# Fitting a nanobody to Cmr5, swap by swap

One valine on our target touches all three binding loops (CDRs) of the starting nanobody. It belongs to Cmr5, a CRISPR type III-B/RAMP module-associated protein from an Acidobacteriota bacterium. All structures and binding effects here are computed predictions, not measurements.

The target: MRNLAQKRARFALECVQEANRDLNETELEKFSSFAAGSPSVILQNGFGQALVFWLSKGKSRHLKVYDALGKWLKEQGFLKAFNADRRVELIEELCEMDQRKYLAAQKESLAFLEWYKRFANSNLGG

The starting binder: QVQLVETGGGLVQAGGSLRLSCAASGNFLRLALYGWFRQAPGKQRELVAAIFGEAFAVYADSVKGRFTISRDNTKGSVYLQMNSLKPEDTAVYYCAASGGGLDSDGNAYWGRGTQVTVSS

Backbone model:
Amino acid sequence: MRNLAQKRARFALECVQEANRDLNETELEKFSSFAAGSPSVILQNGFGQALVFWLSKGKSRHLKVYDALGKWLKEQGFLKAFNADRRVELIEELCEMDQRKYLAAQKESLAFLEWYKRFANSNLGG
Amino acid sequence: QVQLVETGGGLVQAGGSLRLSCAASGNFLRLALYGWFRQAPGKQRELVAAIFGEAFAVYADSVKGRFTISRDNTKGSVYLQMNSLKPEDTAVYYCAASGGGLDSDGNAYWGRGTQVTVSS
């Protein structure tokens, strides 16, 4: 429990640091704002619909959050792979999950995003 | 290697309905994400609706309850049923498809667009 929470936070920080290196100041501001609201998109719309929405918007800020989740879920064994060249593979794997595994992946994604949004909004880039 | 062709646009009075169709040809089976975007003169292109497979549909807030996206996976066809049309819906409507993201980086395929004009 404590080790997973520490791993989750550390992984989230690394993903935010990557975004801070990759995005310019204007894009970082949009990224920080989007990251702050990302758990609510999942809660209001459902996990699969949130992921589809983010790919459909397709801006750097959406893809950074999407990819961070994909990498973390792969790290935690929910996904066989994560491939930024074909991001829909994440959603395809979710569609093959039974309900128990799907809900566990959603719950883990929400827990990850709570750390991710805090780091994205903690002036780490600025 | 993928072509998308939109049809079904036109002129309609406010309160009316239109059904847009998008036919995919070429190697489209690996593209699991389809969307409709629109662009009014002088405005940025915006997402209207998108669908993954036949189950996961998302909508812009401005069209929820009025527009419905659907897809026939076997034919590579995507549809947008537009009801209760308003003058604000006037735009060129574009179909897009991707395996990675719809409004980014050049990985998406786009149609030429179809004009929808809603008169008051």
């Amino acid at each position: 429990m404590r080790n997973l929470a520490q791993k989750r936070a550390r992984f989230a920080l690394e993903c935010v640091q990557e975004a801070n290196r990759d995005l310019n100041e204007t894009e970082l501001e949009k990224f920080s704002s989007f990251a702050a609201g990302s758990p609510s998109v999942i809660l209001q719309n459902g996990f699969g619909q949130a992921l589809v929405f983010w790919l459909s918007k397709g801006k750097s800020r959406h893809l950074k959050v999407y990819d961070a989740l994909g990498k973390w879920l792969k790290e935690q064994g929910f996904l066989k792979a994560f491939n930024a060249d074909r991001r829909v593979e994440l959603i395809e794997e979710l569609c093959e999950m039974d309900q128990r595994k799907y809900l566990a992946a959603q719950k883990e994604s929400l827990a990850f995003l709570e750390w991710y949004k805090r780091f994205a909004n903690s002036n780490l880039g600025g | 290697q993928v072509q998308l062709v939109e049809t079904g646009g036109g002129l309609v009075q406010a309160g009316g309905s239109l059904r847009l169709s998008c036919a995919a040809s070429g190697n489209f089976l690996r593209l699991a994400l389809y969307g409709w975007f629109r662009q009014a003169p002088g405005k940025q292109r915006e997402l209207v609706a998108a669908i993954f497979g036949e189950a996961f549909a998302v909508y812009a807030d401005s069209v929820k309850g009025r527009f419905t996206i659907s897809r026939d996976n076997t034919k590579g066809s995507v549809y947008l049923q537009m009801n209760s049309l308003k003058p604000e819906d006037t735009a060129v409507y574009y179909c897009a498809a991707s395996g990675g993201g719809l409004d980014s980086d050049g990985n998406a395929y786009w149609g030429r667009g179809t004009q929808v004009t809603v008169s008051s």

Numbering runs sequentially along each chain, not by an antibody scheme, and every swap is in the binder.

That valine is target V88, part of a largely hydrophobic helical face with V52, F53, L55 and I91. The binder's CDR1, CDR2 and framework L47 cover this face, while CDR3 hydrogen-bonds to the target backbone. Each mutant is made from, and compared with, the best design so far: the incumbent.

## 1. G100->F and D103->E

In CDR3, G100 grazes target L55 and R87, and D103 forms a salt bridge with target K59. The short version for this pair: likely worse binding.

F100 lies against target D85 and R86, but E103 loses the salt bridge, and binder G99 loses its bond to target R87. The bulky ring may displace the loop, though either swap could be responsible.

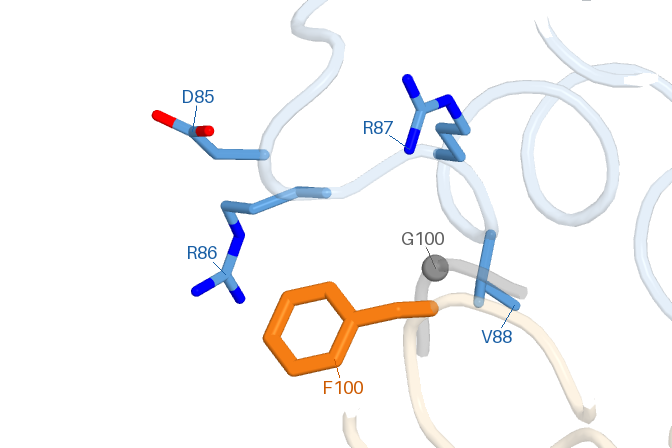
G100->F near target D85, R86, R87 and V88, with the old side chain gray, the new one orange and target residues blue. Here and below, any dashes link polar atoms that lie close in one sampled model; some don't hold up in repeat predictions, and the text doesn't count them.

## 2. A32->P and L33->F

In CDR1, A32 rests on target V88 and L33 on target L55. Our model suggests that these swaps greatly hinder recognition of the target.

P32 only brushes target E92, while F33 spreads across target V52, L55, S56 and V88. Binder G99 loses its backbone bonds to target R87 and V88, so the wider packing may come at the cost of seating CDR3.

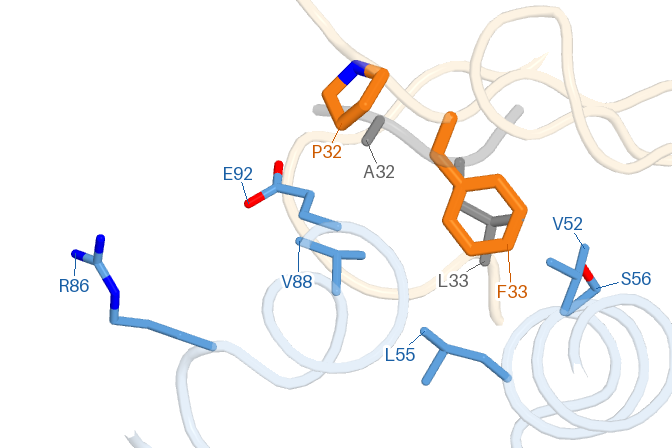
L33->F and A32->P with target V52, L55, S56, R86, V88 and E92.

## 3. L33->R and G100->K

Positive charges replace L33, which sits against target L55, and G100, which skims target L55 and R87. With these swaps, the binder is predicted to grip the target far worse.

Neither new residue can be placed reliably. Arginine plausibly suits the hydrophobic patch poorly, and lysine may be repelled by target R86 and R87, but that is inference from chemistry alone.

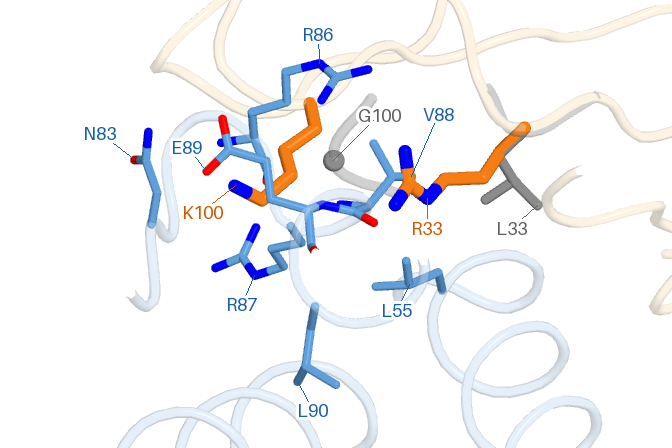
L33->R and G100->K laid onto the earlier design's pose, near target L55, R86, R87 and V88.

## 4. S104->A

S104 in CDR3 leans on target G58. If the binder undergoes this swap, its complex with the target is expected to form about as readily.

A104 makes only glancing contact with target G58 and L63, while binder D103 picks up packing on target G58. The serine hydroxyl seems dispensable. The starting design remains the incumbent.

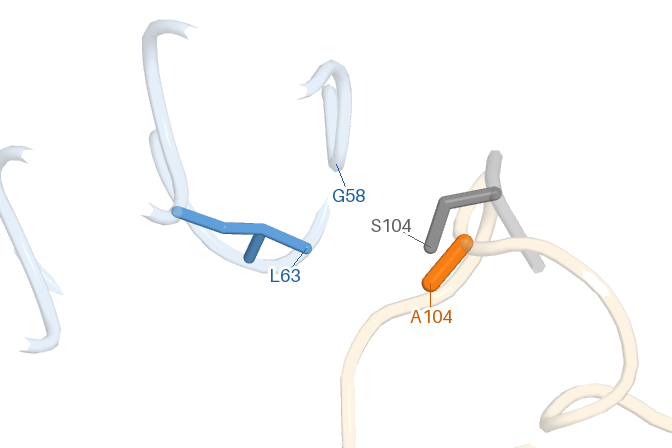
S104->A beside target G58 and L63.

## 5. L33->F and G101->T

Both old residues face target L55, with L33 packed against it and CDR3's G101 just reaching it. The short version for these swaps: likely much worse binding.

The modelled placement is too uncertain for contacts to explain this. Enlarging both residues may crowd their shared neighbor.

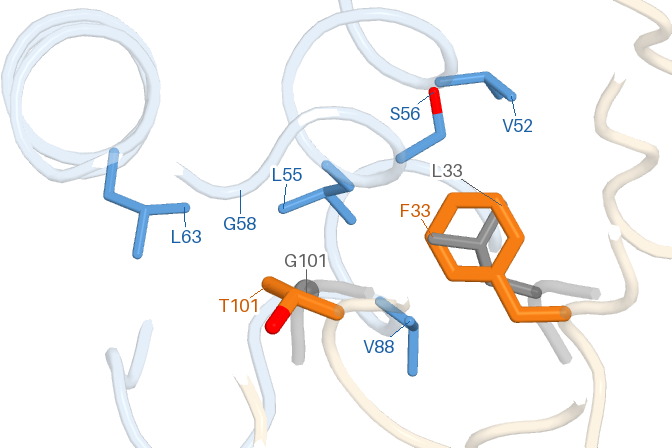
L33->F and G101->T with target V52, L55, S56, G58, L63 and V88.

## 6. A50->V, V58->F and S104->I

In CDR2, A50 grazes target S56, and V58 covers target Q49, V52 and F53. S104 rests on target G58. Our model suggests that this trio strongly hinders recognition.

V50 gains packing on target V52 and S56. F58 keeps target F53 but trades Q49 and V52 for N45, and I104 leaves target G58. Binder L47 also loses target S56. The combined bulk may shift the binder, but no single swap can be blamed.

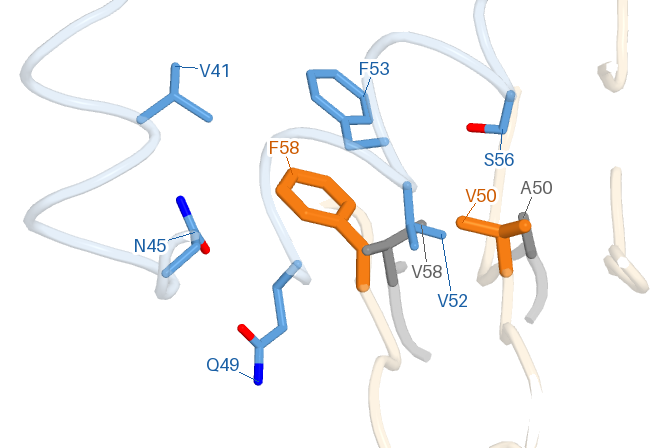
V58->F and A50->V with target N45, Q49, V52, F53 and S56.

## 7. S104->T

This swap adds a methyl group to the serine lying against target G58. With it, the binder is predicted to grip the target worse.

T104 contacts target L63 instead, binder L47 loses target K57, and binder R30 loses its backbone hydrogen bond to target R86. Since alanine is tolerated, branching close to the backbone may be the problem, which would also fit the isoleucine mutant.

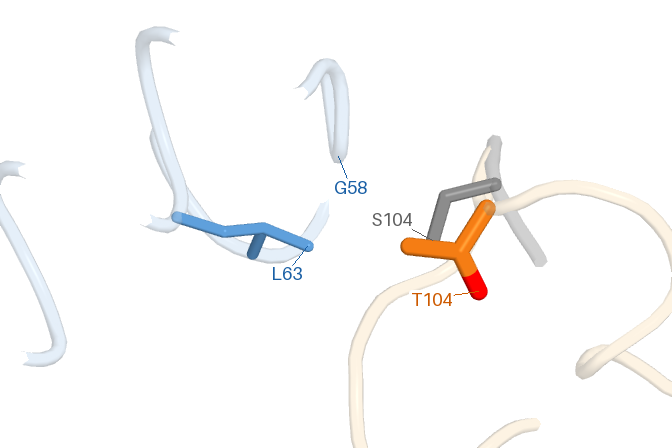
S104->T beside target G58 and L63.

## 8. G100->N and D103->S

G100 lightly touches target L55 and R87, and D103 holds the salt bridge to target K59. If the binder undergoes both swaps, its complex is expected to form more readily. This mutant becomes the incumbent.

N100 hydrogen-bonds to the backbone of target A84 and R87 and lies against R87. S103 gives up the salt bridge and settles on target G58. A short amide seems well matched to this exposed backbone, although the swaps are not tested separately.

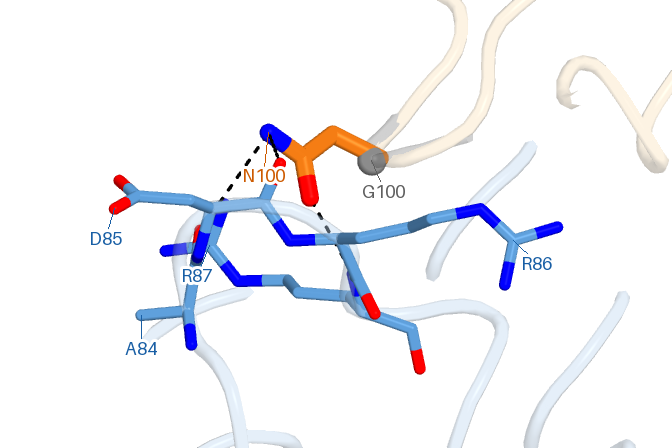
G100->N with target A84, D85, R86 and R87.

## 9. G99->K, N100->Q and L102->N

In CDR3, G99 pairs backbone to backbone with target R87 and V88, and N100 bonds to target A84 and R87. L102 pairs with target L55 and rests on S56. The short version for these three: likely worse binding.

The backbone pairings survive, but Q100 bonds to target D85 in place of A84, and CDR1 loses contacts with target R86 and V88. Glutamine's extra length may fit less well, though the other swaps could contribute.

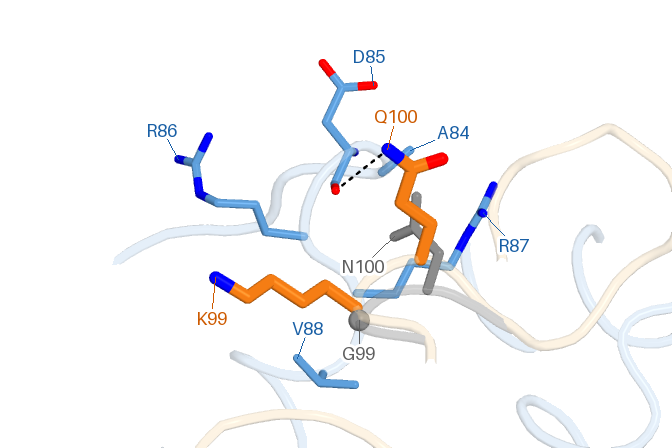
N100->Q and G99->K with target A84, D85, R86, R87 and V88.

## 10. N100->T and L102->P

N100 bonds to the target backbone at A84 and R87, and L102 does so at L55. Our model suggests that these swaps hinder recognition.

The binder adopts a different pose, with both new residues only skimming the region around target Q44. Proline has no backbone NH and threonine lacks asparagine's amide, so CDR3 probably loses its original footholds.

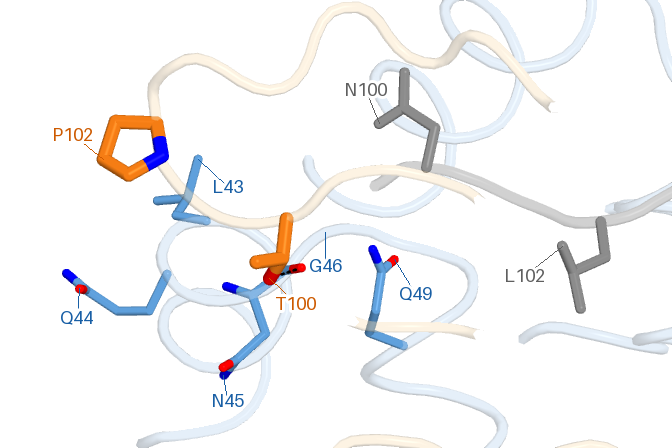
N100->T and L102->P near target L43, Q44, N45, G46 and Q49, with the old binder laid onto the new pose.

## 11. S98->Y and S103->R

In CDR3, S98 brushes target V88 and S103 sits on target G58. With these larger side chains, the binder is predicted to grip worse.

Y98 packs against target S56 and bonds to its backbone, but R103 finds no lasting partner, and CDR1 loses contacts with target R86 and V88. Those losses may outweigh what tyrosine adds.

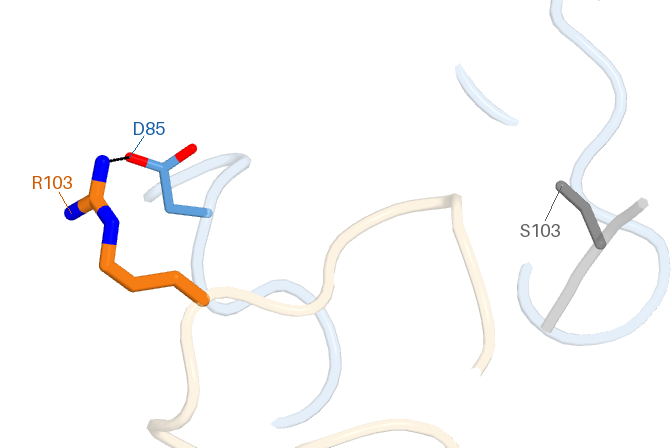
S103->R and target D85, with the old binder laid onto the new pose.

## 12. L33->F

Here the CDR1 leucine against target L55 changes alone. If the binder undergoes this swap, its complex is expected to form much less readily.

F33 keeps target L55 and adds V52, but binder A32 comes off target V88 and binder R30 loses its bond to target R86. This time the penalty belongs to one swap. The rigid ring probably fits poorly in a space that accommodates leucine.

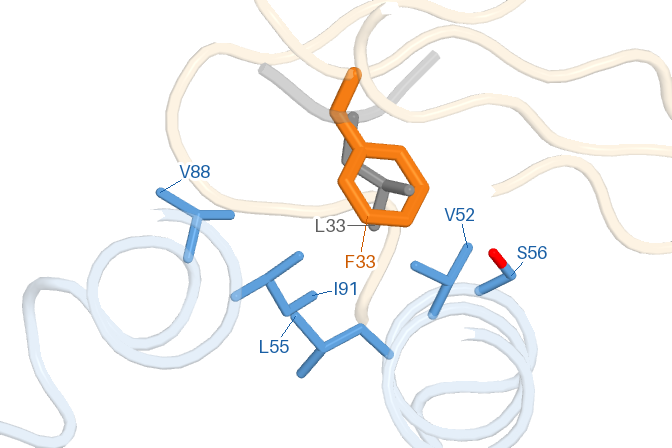
L33->F with target V52, L55, S56, V88 and I91.

## 13. F52->L and A57->G

In CDR2, F52 spans target V52, V88, I91, E92 and C95, and the backbone of A57 bonds to target Q49. The short version for trimming both: likely worse binding.

L52 no longer reaches target E92 or C95, G57 loses the hydrogen bond, and binder N100 loses its bond to target A84. Reduced coverage and a floppier loop are both plausible causes.

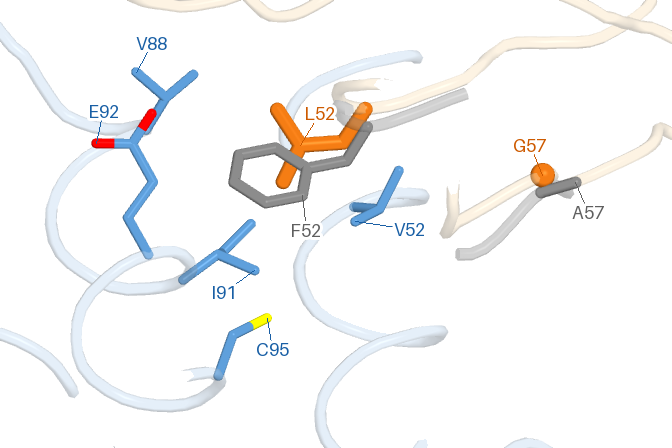
F52->L and A57->G with target V52, V88, I91, E92 and C95.

## 14. A55->R, F56->V and G99->N

In CDR2, A55 has no consistent target contact, while F56 covers target G48, Q49, V52, I91 and C95. G99 pairs with target R87 and V88. Our model suggests that this trio enhances recognition, and it becomes the incumbent.

R55 likewise finds no stable partner, and V56 retains only target Q49 and V52. N99 keeps the backbone pairing and adds packing on target R86 and V88. Binder N100 gains a backbone bond to target R87, and binder D105 bonds to target S60. Better seating of CDR3 may explain the gain, but no swap is isolated. Binder R30 loses its bond to target R86, so that bond appears optional.

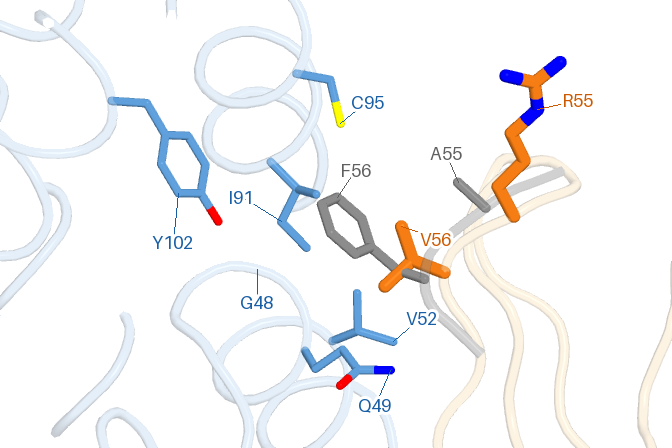
F56->V and A55->R with target G48, Q49, V52, I91 and C95.

## 15. G101->N

G101 in CDR3 makes only faint contact with target L55. With asparagine here, the binder is predicted to grip better, and this mutant takes over as incumbent.

N101 nestles against target L55, G58 and L63, probably filling space that glycine leaves empty. Its neighbor N100 trades contacts at target D85 and R86 for closer engagement of R87, while binder A57 loses its bond to target Q49.

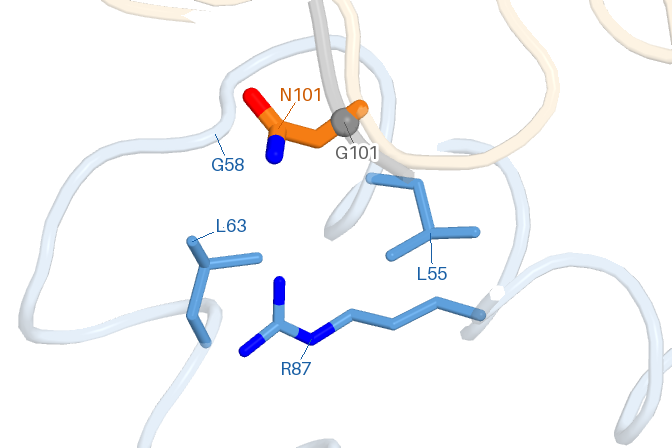
G101->N with target L55, G58, L63 and R87.

## 16. L33->Y and L102->M

L33 lies against target L55, while L102 bonds to that residue's backbone and rests on target S56. If the binder undergoes these swaps, its complex is expected to form far less readily.

M102 preserves the leucine's contacts. Y33 touches target L55 and V88, and binder N101 loses target G58. These small changes hardly explain so large a drop, but L33->F makes the ring the likelier suspect.

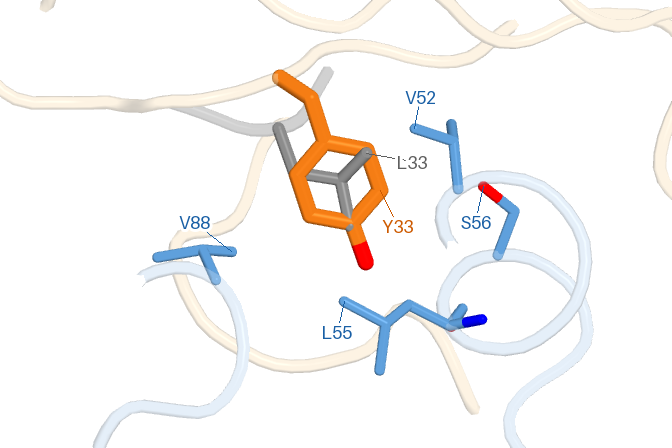
L33->Y with target V52, L55, S56 and V88.

## What Cmr5 wants from a binder

The best design is mutant 15, carrying A55->R, F56->V, G99->N, G100->N, G101->N and D103->S. It is predicted to bind far better than the start, with a confidently modelled interface.

Its sequence: QVQLVETGGGLVQAGGSLRLSCAASGNFLRLALYGWFRQAPGKQRELVAAIFGERVAVYADSVKGRFTISRDNTKGSVYLQMNSLKPEDTAVYYCAASNNNLSSDGNAYWGRGTQVTVSS

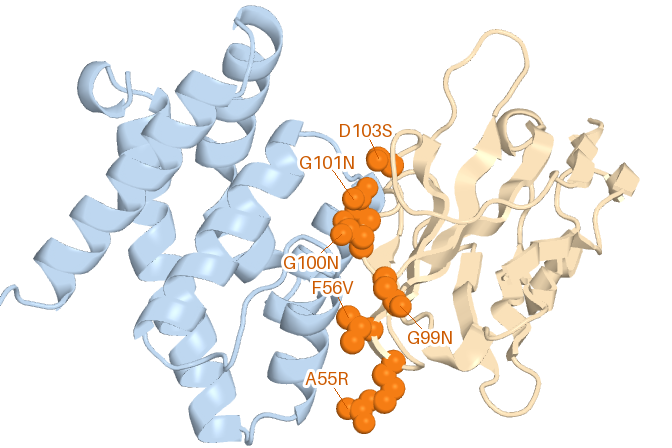
The final complex, with the target pale blue, the binder pale orange and side chains that differ from the start as orange spheres.

The predictions favor closely fitted hydrophobic side chains on the helical face. Binder A32 meets target V88, L33 meets target L55, and L47 and V58 share target F53. The ring of binder F52 spans target V52, V88 and I91, while valine suffices at binder position 56 in the best design.

In CDR3, they favor keeping the backbone pairing of position 99 with target R87 and V88, and of position 102 with target L55. Compact polar side chains accompany it: asparagines at 99 to 101 and serine at 103. Only N101 shows its benefit in isolation, and the salt bridge to target K59 appears expendable.

Above all, the predictions argue against an aromatic ring at binder position 33. They also disfavor branching at 104 and, with less certainty because the swaps come in groups, proline at 32 or 102, long charged residues at 33, 100 or 103, and extra bulk at 50, 58 or 100. Extra packing seems to help only when the rest of the interface stays well seated.